Q: What is the target, and where does the antibody sit on it?

A: The target is an ABM domain-containing protein, and the binder is an antibody Fv. The site is mostly helical, with some neighboring loop residues. Everything said here about binding is estimated from computed structures and has not been tested experimentally.

Q: Here is the target sequence: MSGHPARLDVRPPYYLVAFSSSRRPDLDGAAYARTAALMEQLVQRSPGYLGAESAAQGDKGITLSYWRDEASIREWKRNAEHLVAQQLGKEAWYAAYRTRVALVQREYGWEEEAAEAERDRRRE

And the starting design: VH: EVKLQQSGAELVKPGASVKLSCTASGFRFDTYFVHWVKQRPGQGLEWIGRIFHLADDKKYDPKFQGKATITVDMYSNIAYLRLTSLTSEDTAVYYCGRDILIPYMLLWGAGTTVTVSS VL: DIELTQSPSSVPVTLGESVSISCRSSTSLLKSRGVSLLYWFLQRPGQSPQLLIYYDSDRASGVSDRFSGSGSGTDFTLRISRVEAGDFGVYYCLQAGTQYDTFGSGTKLEIK

Structure prediction before any mutation:
């Protein structure tokens, strides 16, 4: 993923899943990191996945993921829960989390690189 | 029983097309990826592509673009591999596989032999 | 465009010996944290491939603990201890970390 906000290949409408969390301070860091790396790779193979972006500060994290439809979200949730059980057992990794599902009806954006390319084209 | 039943051997002429079938028993294709894999005589495995039909999510190795087409008929619960413009290079065993994402392809068909001969 | 080159291409082995099979990727399979979507299959003579190892080191259900996978980045190894008669066949690695899945060139394990 780039360091820029996610840029999707599709136009709205599509679904957004916002996952906000606070991690437990007593986590097994290696097991958590391995499972997170697997999720990051496997979600890209899940049907209906459009992209994701995330940010973290300390023990807090926010992940936005983008999906074609609700069925795709449910399918990934089932697979993600299976992976967590397989890799980490039943221990809780979060002190708290909240998931919000929304339908994105509109989007717009701007990127410096695209604006620079447009200016250069006009100079010629 | 959960299985993949592949169609029988095909003997075809160069330049023709062939359509191989892979029938699912004990499950539906609508929630799984189906992969196709090629193996020429005495050679290794080559990944052709995959489809998740319900989401219209398909990928092909560039080597098979224009050669292979993967489809699924949800009514009959059959996955198909269509090969066109056949040459001797297409003589191979073709396997279908069900990908459950985690961990990957555990279930494979027995393979269908295609022989391209003048 | 990823190529997976396996070595050796063939190895004769006596029953009870241990053997290691190598899979080298033309491009690093590391994304962010040192685990790769790298898999190992065994194809016994006349049979369909069977998944042995996934995520570079996890064993598939029902697979003997005589099989172990390791490695990262560009270099991956399948180790088979105490080789048994059912272990002979061709071993393939596979990567699924890009938009196209790729099989390795194959390593044939033969009785010595």
């Amino acid at each position: 993923m780039s360091g820029h906000p996610a840029r999707l290949d599709v136009r709205p409408p599509y679904y957004l899943v916002a996952f906000s969390s606070s991690r437990r301070p007593d986590l097994d860091g290696a097991a958590y990191a391995r499972t997170a790396a697997l999720m990051e790779q496997l979600v890209q193979r899940s049907p209906g996945y459009l992209g994701a972006e995330s940010a973290a500060q300390g023990d807090k994290g926010i992940t936005l993921s983008y999906w074609r439809d609700e069925a795709s979200i449910r399918e990934w949730k089932r697979n993600a829960e299976h992976l967590v059980a397989q890799q980490l057992g039943k221990e809780a990794w979060y002190a708290a989390y909240r998931t919000r599902v929304a339908l994105v009806q509109r989007e717009y954006g701007w990127e410096e690189e695209a604006a620079e390319a447009e200016r250069d084209r006009r100079r010629e | 029983e959960v299985k993949l039943q592949q169609s029988g051997a095909e003997l075809v002429k160069p330049g023709a097309s062939v359509k191989l079938s892979c029938t699912a028993s004990g499950f539906r294709f609508d929630t799984y990826f189906v992969h196709w894999v090629k193996q020429r005589p005495g050679q290794g495995l080559e990944w052709i592509g995959r489809i998740f039909h319900l989401a219209d999510d398909k990928k092909y190795d560039p080597k098979f673009q224009g050669k292979a087409t993967i489809t699924v008929d949800m009514y009959s619960n059959i996955a198909y591999l269509r090969l066109t413009s056949l040459t001797s290079e297409d003589t191979a065993v073709y396997y279908c596989g069900r990908d459950i994402l985690i961990p990957y392809m555990l279930l494979w068909g027995a393979g269908t032999t295609v022989t391209v001969s003048s | 465009d990823i190529e997976l080159t396996q070595s050796p291409s063939s190895v004769p082995v006596t029953l009870g010996e241990s053997v290691s099979i190598s899979c080298r990727s033309s491009t690093s399979l590391l994304k962010s944290r040192g685990v790769s979507l790298l898999y190992w299959f065994l194809q016994r003579p006349g049979q369909s491939p069977q998944l042995l190892i996934y995520y570079d080191s996890d064993r598939a259900s029902g697979v003997s603990d005589r099989f172990s996978g390791s490695g990262s980045g560009t270099d991956f190894t399948l180790r088979i201890s105490r080789v048994e008669a059912g272990d002979f066949g061709v071993y393939y690695c596979l990567q699924a970390g890009t938009q196209y899945d790729t099989f390795g060139s194959g390593t044939k394990l033969e009785i010595k």

How are residues named?

A: Numbering runs sequentially along each chain, without a standard antibody scheme. Binder residues are marked VH or VL, and unmarked ones are the target's. The starting design is the first running best.

Q: The first variant combines VL Y54W and Y55K. Framework residue VL Tyr54 hydrogen-bonds to Gln86 and lies against it, while VL Tyr55 in CDR-L2 covers Leu38 and Leu42. What happens?

A: It ranks far lower, and no reliable binding position emerges. Tryptophan lacks the hydroxyl and lysine brings a charge toward the leucines, so either swap could be responsible.

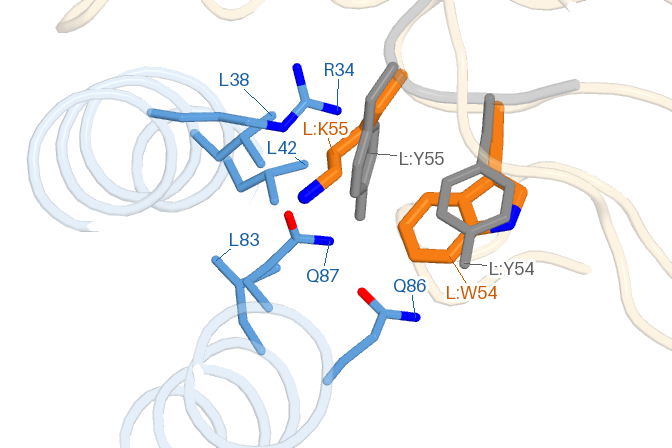
VL Y54W and Y55K near Leu38, Leu42 and Gln86, with the variant laid onto the earlier pose; close-ups show old side chains gray, new ones orange and target residues blue. Throughout, dashed lines are the polar contacts of just the one model drawn; a bond that most other predictions lack is treated as absent in the text.

Q: What about VH I102L with VL Y54H? VH Ile102 in CDR-H3 nestles against Leu42, Asn79 and His82, and VL Tyr54 meets Gln86.

A: Predicted affinity is much lower, and the complex is too uncertain to read. Leucine branches differently from isoleucine and histidine is shorter than tyrosine, so exact shape may matter at one or both positions.

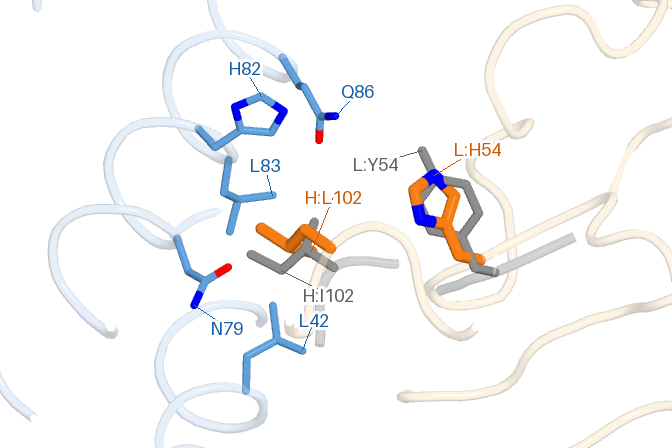
VH I102L and VL Y54H with Leu42, Asn79, His82, Leu83 and Gln86.

Q: VH Phe33 in CDR-H1 and VH Phe52 in CDR-H2 both rest on Pro47. How do VH F33L and F52V fare?

A: They make a far poorer predicted binder, with no dependable placement. Aromatic rings stack well against proline, and smaller aliphatic side chains probably cannot replace both.

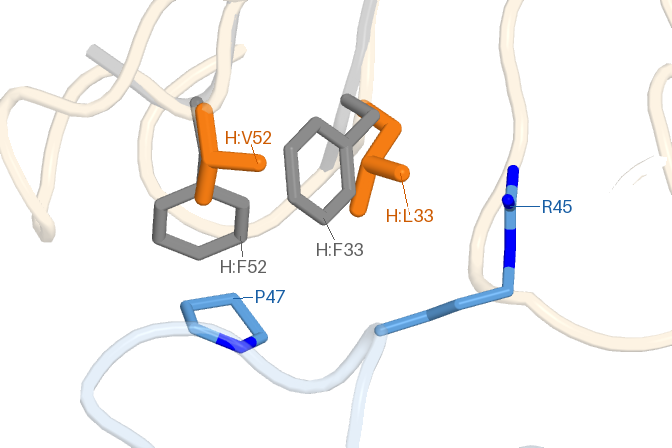
VH F33L and F52V near Arg45 and Pro47, with the variant laid onto the earlier pose.

Q: Next come VH L101F and I102L. VH Leu101 fits among Arg45, Ser46, Trp76 and Asn79, beside VH Ile102 on Leu42, Asn79 and His82. What is the result?

A: The variant ranks much lower and finds no convincing fit. Phenylalanine may be too bulky here, though the leucine swap could also be the cause.

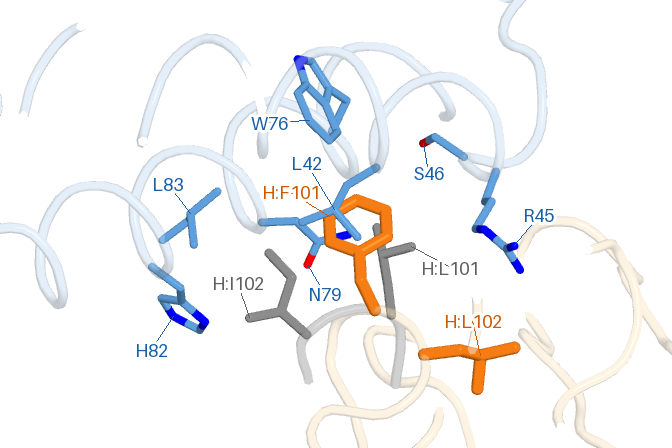
VH L101F and I102L among Leu42, Arg45, Trp76, Asn79 and His82.

Q: VH Arg50 sits close to the like-charged Arg45, and VL Tyr55 covers Leu38 and Leu42. What do VH R50G and VL Y55F do?

A: Predicted affinity is far lower, and the binding position is unresolved. Any relief from repulsion is not enough. Glycine may leave the CDR-H2 region poorly supported, or the tyrosine hydroxyl may matter.

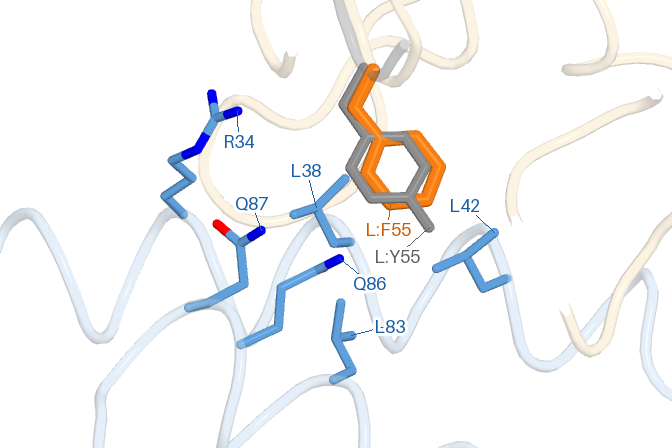
VL Y55F near Leu38, Leu42 and Gln86, with the variant laid onto the earlier pose.

Q: And VH F52Y with VL T98P? VH Phe52 rests on Pro47, and VL Thr98 in CDR-L3 only grazes Arg45.

A: This variant ranks higher and becomes the running best, carrying both swaps forward. The tyrosine stays on Pro47, and the proline brushes Gln44 and Arg45. A backbone hydrogen bond to Arg45 shifts from VL Ala96 to VL Gly97, VL Ala96 now leans on that arginine, and VL Tyr55 reaches Leu83. Proline may steady the loop, but neither swap can be credited alone.

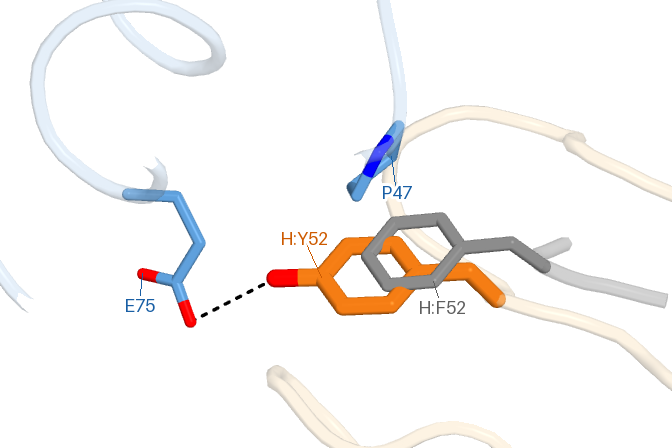
VH F52Y beside Pro47 and Glu75.

Q: The next pair is VH T31S and VL D58A. VH Thr31 skims Glu75, while VL Asp58 forms a salt bridge with Arg34 and a hydrogen bond to Gln87. How does it compare?

A: It is a poorer predicted binder than the running best. The serine just brushes Pro47, and the alanine makes no lasting contact. VH Ile102 also leaves His82 and Leu83. VL Arg33 gains a salt bridge with Glu40, but this apparently does not make up for the losses.

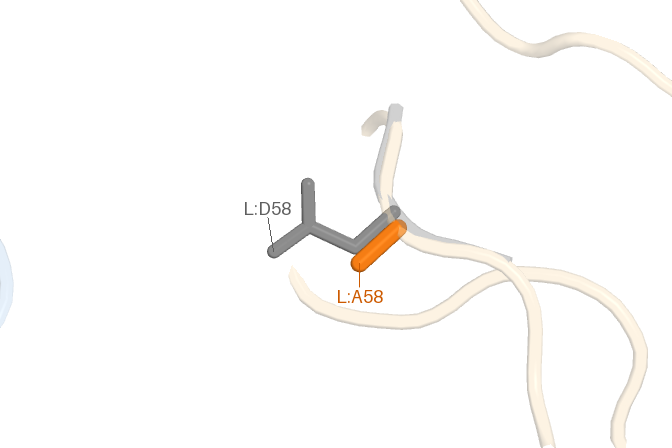
VL D58A, with the old binder laid onto the new pose and no target residue close enough to draw.

Q: VH Ile102 contacts Leu42, Asn79, His82 and Leu83. VL Tyr55 covers Leu38, Leu42 and Leu83 and has a backbone hydrogen bond with Arg34. What follows from VH I102M and VL Y55Q?

A: Predicted affinity is much lower, with no trustworthy arrangement of the complex. Both swaps face the same leucine patch, which flexible methionine and polar glutamine probably cover less well.

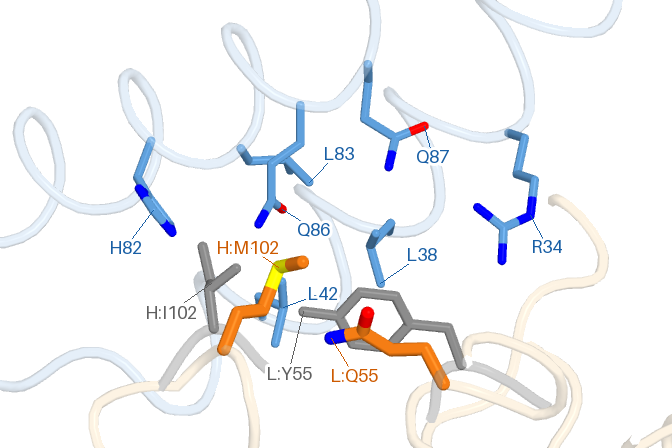
VH I102M and VL Y55Q around Leu38, Leu42, His82 and Leu83.

Q: What of VH F33I and Y104I? VH Phe33 lies on Pro47, and VH Tyr104 has only a glancing contact with Arg45.

A: The pair ranks far lower, and its placement is uncertain. As in the variant containing VH F33L, losing a ring beside Pro47 is a plausible cause, though VH Tyr104 may also help shape CDR-H3.

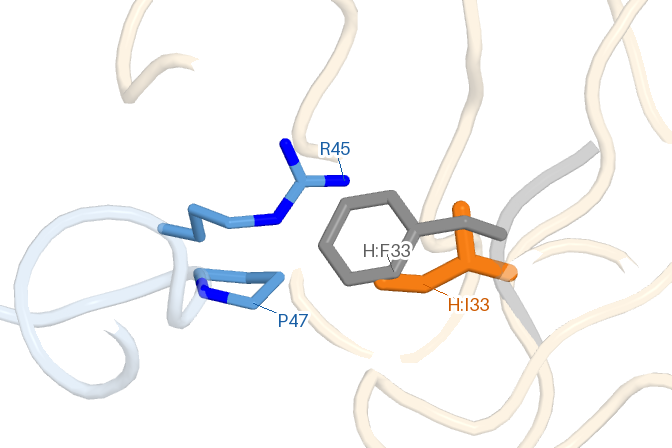
VH F33I near Arg45 and Pro47.

Q: VL Ser32 hydrogen-bonds to Glu40, and the backbone of VL Gly97 to Arg45. How do VL S32N and G97S turn out?

A: Predicted affinity is lower. The new serine keeps the backbone bond, but the asparagine only grazes Glu40. VL Pro98 settles against Gln44, while VL Tyr55 loses Leu83. That lost contact and the missing Glu40 bond may account for the drop.

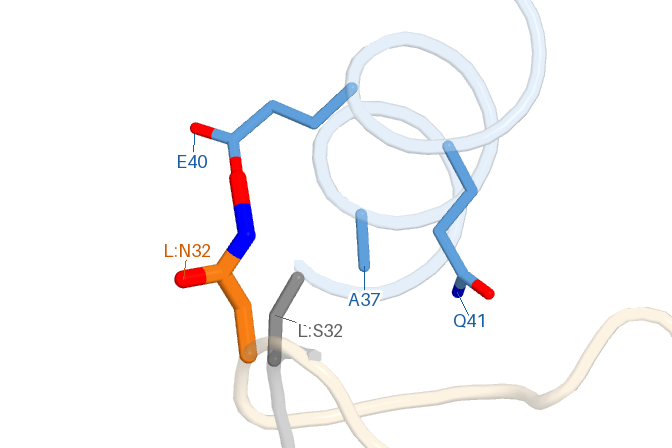
VL S32N beside Ala37, Glu40 and Gln41.

Q: Now VH D99E and VL D58I. VH Asp99 forms a salt bridge with Arg45, and VL Asp58 engages Arg34 and Gln87. What is predicted?

A: A poorer binder. Glutamate preserves the Arg45 bridge, but isoleucine merely skims Gln87. VL Tyr54 no longer lies against Gln86, nor VL Tyr55 against Leu83. Together with the variant containing VL D58A, this suggests that an acid facing Arg34 is useful.

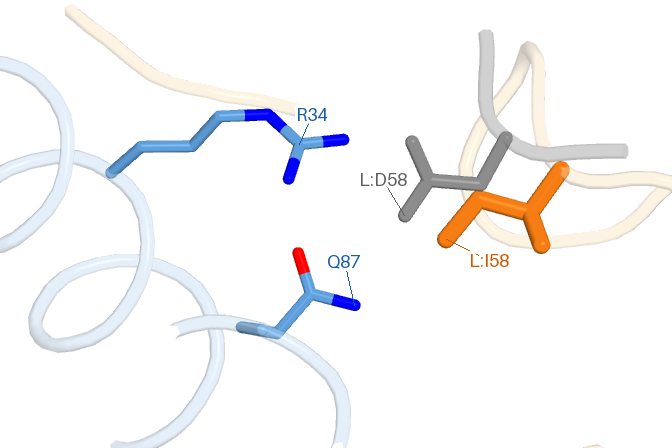
VL D58I with Arg34 and Gln87.

Q: VL Arg33 in CDR-L1 lightly touches Ala37, and VL Asp56 has no persistent target contact. What about VL R33A and D56I?

A: The result is a better predicted binder and the new running best, so both swaps stay. VL Ala33 sits against the target's own Ala33, and VL Leu37 gains a backbone hydrogen bond with Gln41. A small side chain may let the loop settle against the helix. VL Ile56 still makes no regular contact, so the contacts leave its contribution unexplained.

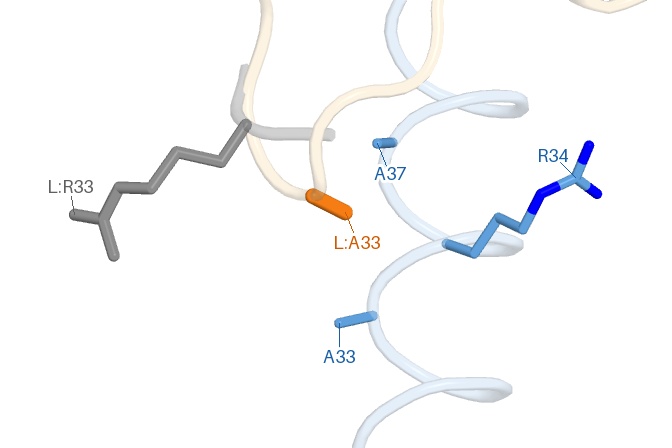
VL R33A beside the target's Ala33, Arg34 and Ala37.

Q: How about VL Y55N with G97R? VL Tyr55 spans Leu38, Leu42 and Leu83, with its backbone bond to Arg34, and VL Gly97 has its backbone bond to Arg45.

A: It ranks much lower, without a credible binding position. Asparagine is probably too small and polar for the leucines, and the new arginine may crowd or repel Arg45.

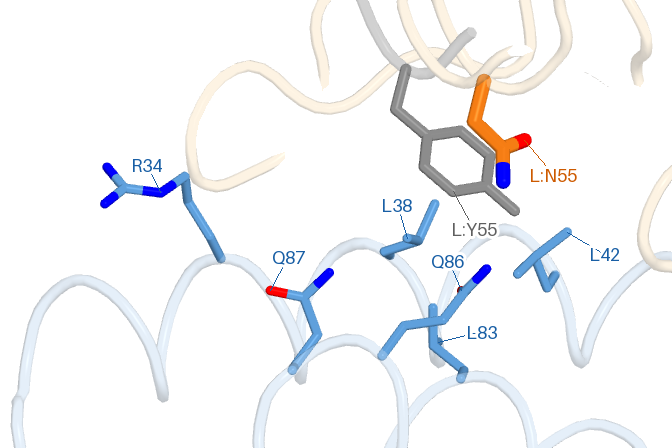
VL Y55N near Arg34, Leu38, Leu42 and Leu83.

Q: VH Asp57 brushes Pro47, and VH Tyr104 brushes Arg45. What comes of VH D57E and Y104S?

A: Predicted affinity is lower. The glutamate lies more fully against Pro47 and VH Tyr52 gains a hydrogen bond to Glu75, but the serine is out of steady contact. VH Asp99 loses its Arg45 salt bridge, and VL Tyr55 loses Leu42. VH Tyr104 may support these neighbors indirectly, which would also fit the variant containing VH Y104I.

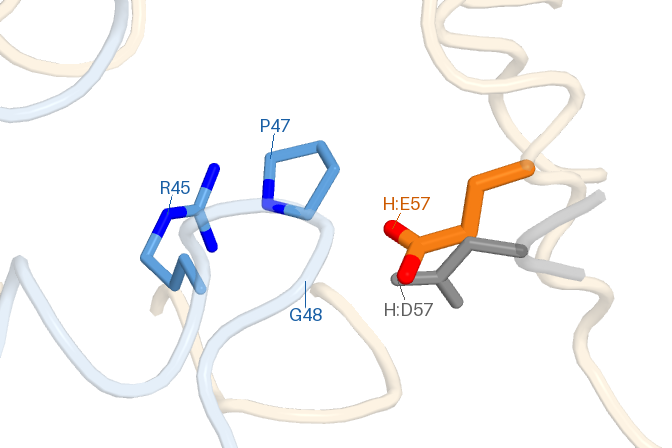
VH D57E with Arg45, Pro47 and Gly48.

Q: Which design is best overall?

A: The one carrying VH F52Y with VL T98P, R33A and D56I. It ranks far higher than the start, and its predicted interface is moderately confident.

Its sequence is: VH: EVKLQQSGAELVKPGASVKLSCTASGFRFDTYFVHWVKQRPGQGLEWIGRIYHLADDKKYDPKFQGKATITVDMYSNIAYLRLTSLTSEDTAVYYCGRDILIPYMLLWGAGTTVTVSS VL: DIELTQSPSSVPVTLGESVSISCRSSTSLLKSAGVSLLYWFLQRPGQSPQLLIYYISDRASGVSDRFSGSGSGTDFTLRISRVEAGDFGVYYCLQAGPQYDTFGSGTKLEIK

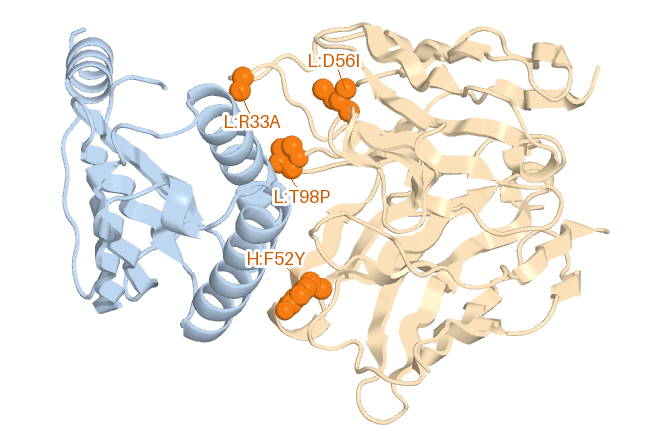
The whole final complex, with the target pale blue, the binder pale orange and side chains that differ from the start as orange spheres.

Q: What does this target want from a binder?

A: The predictions favor aromatic rings at VH 33 and 52 against Pro47, and close-fitting VH Leu101 and Ile102 in the patch around Leu42, Trp76 and Asn79. They favor VL Tyr55 over the leucines and VL Tyr54 at Gln86. Acids suit the target's arginines: VH Asp99 and VL Asp101 at Arg45, and VL Asp58 at Arg34. Backbone bonds from VL Val35 and Leu37 to Gln41, and from VL Gly97 to Arg45, complete the interface, with a small VL 33 and a proline at VL 98 alongside.

The predictions argue against removing the rings beside Pro47, placing polar side chains on the leucines, reshaping VH 101 and 102, dropping the acid at VL 58 or shrinking VH Tyr104. Because every swap comes paired with another, each single-position preference remains an inference.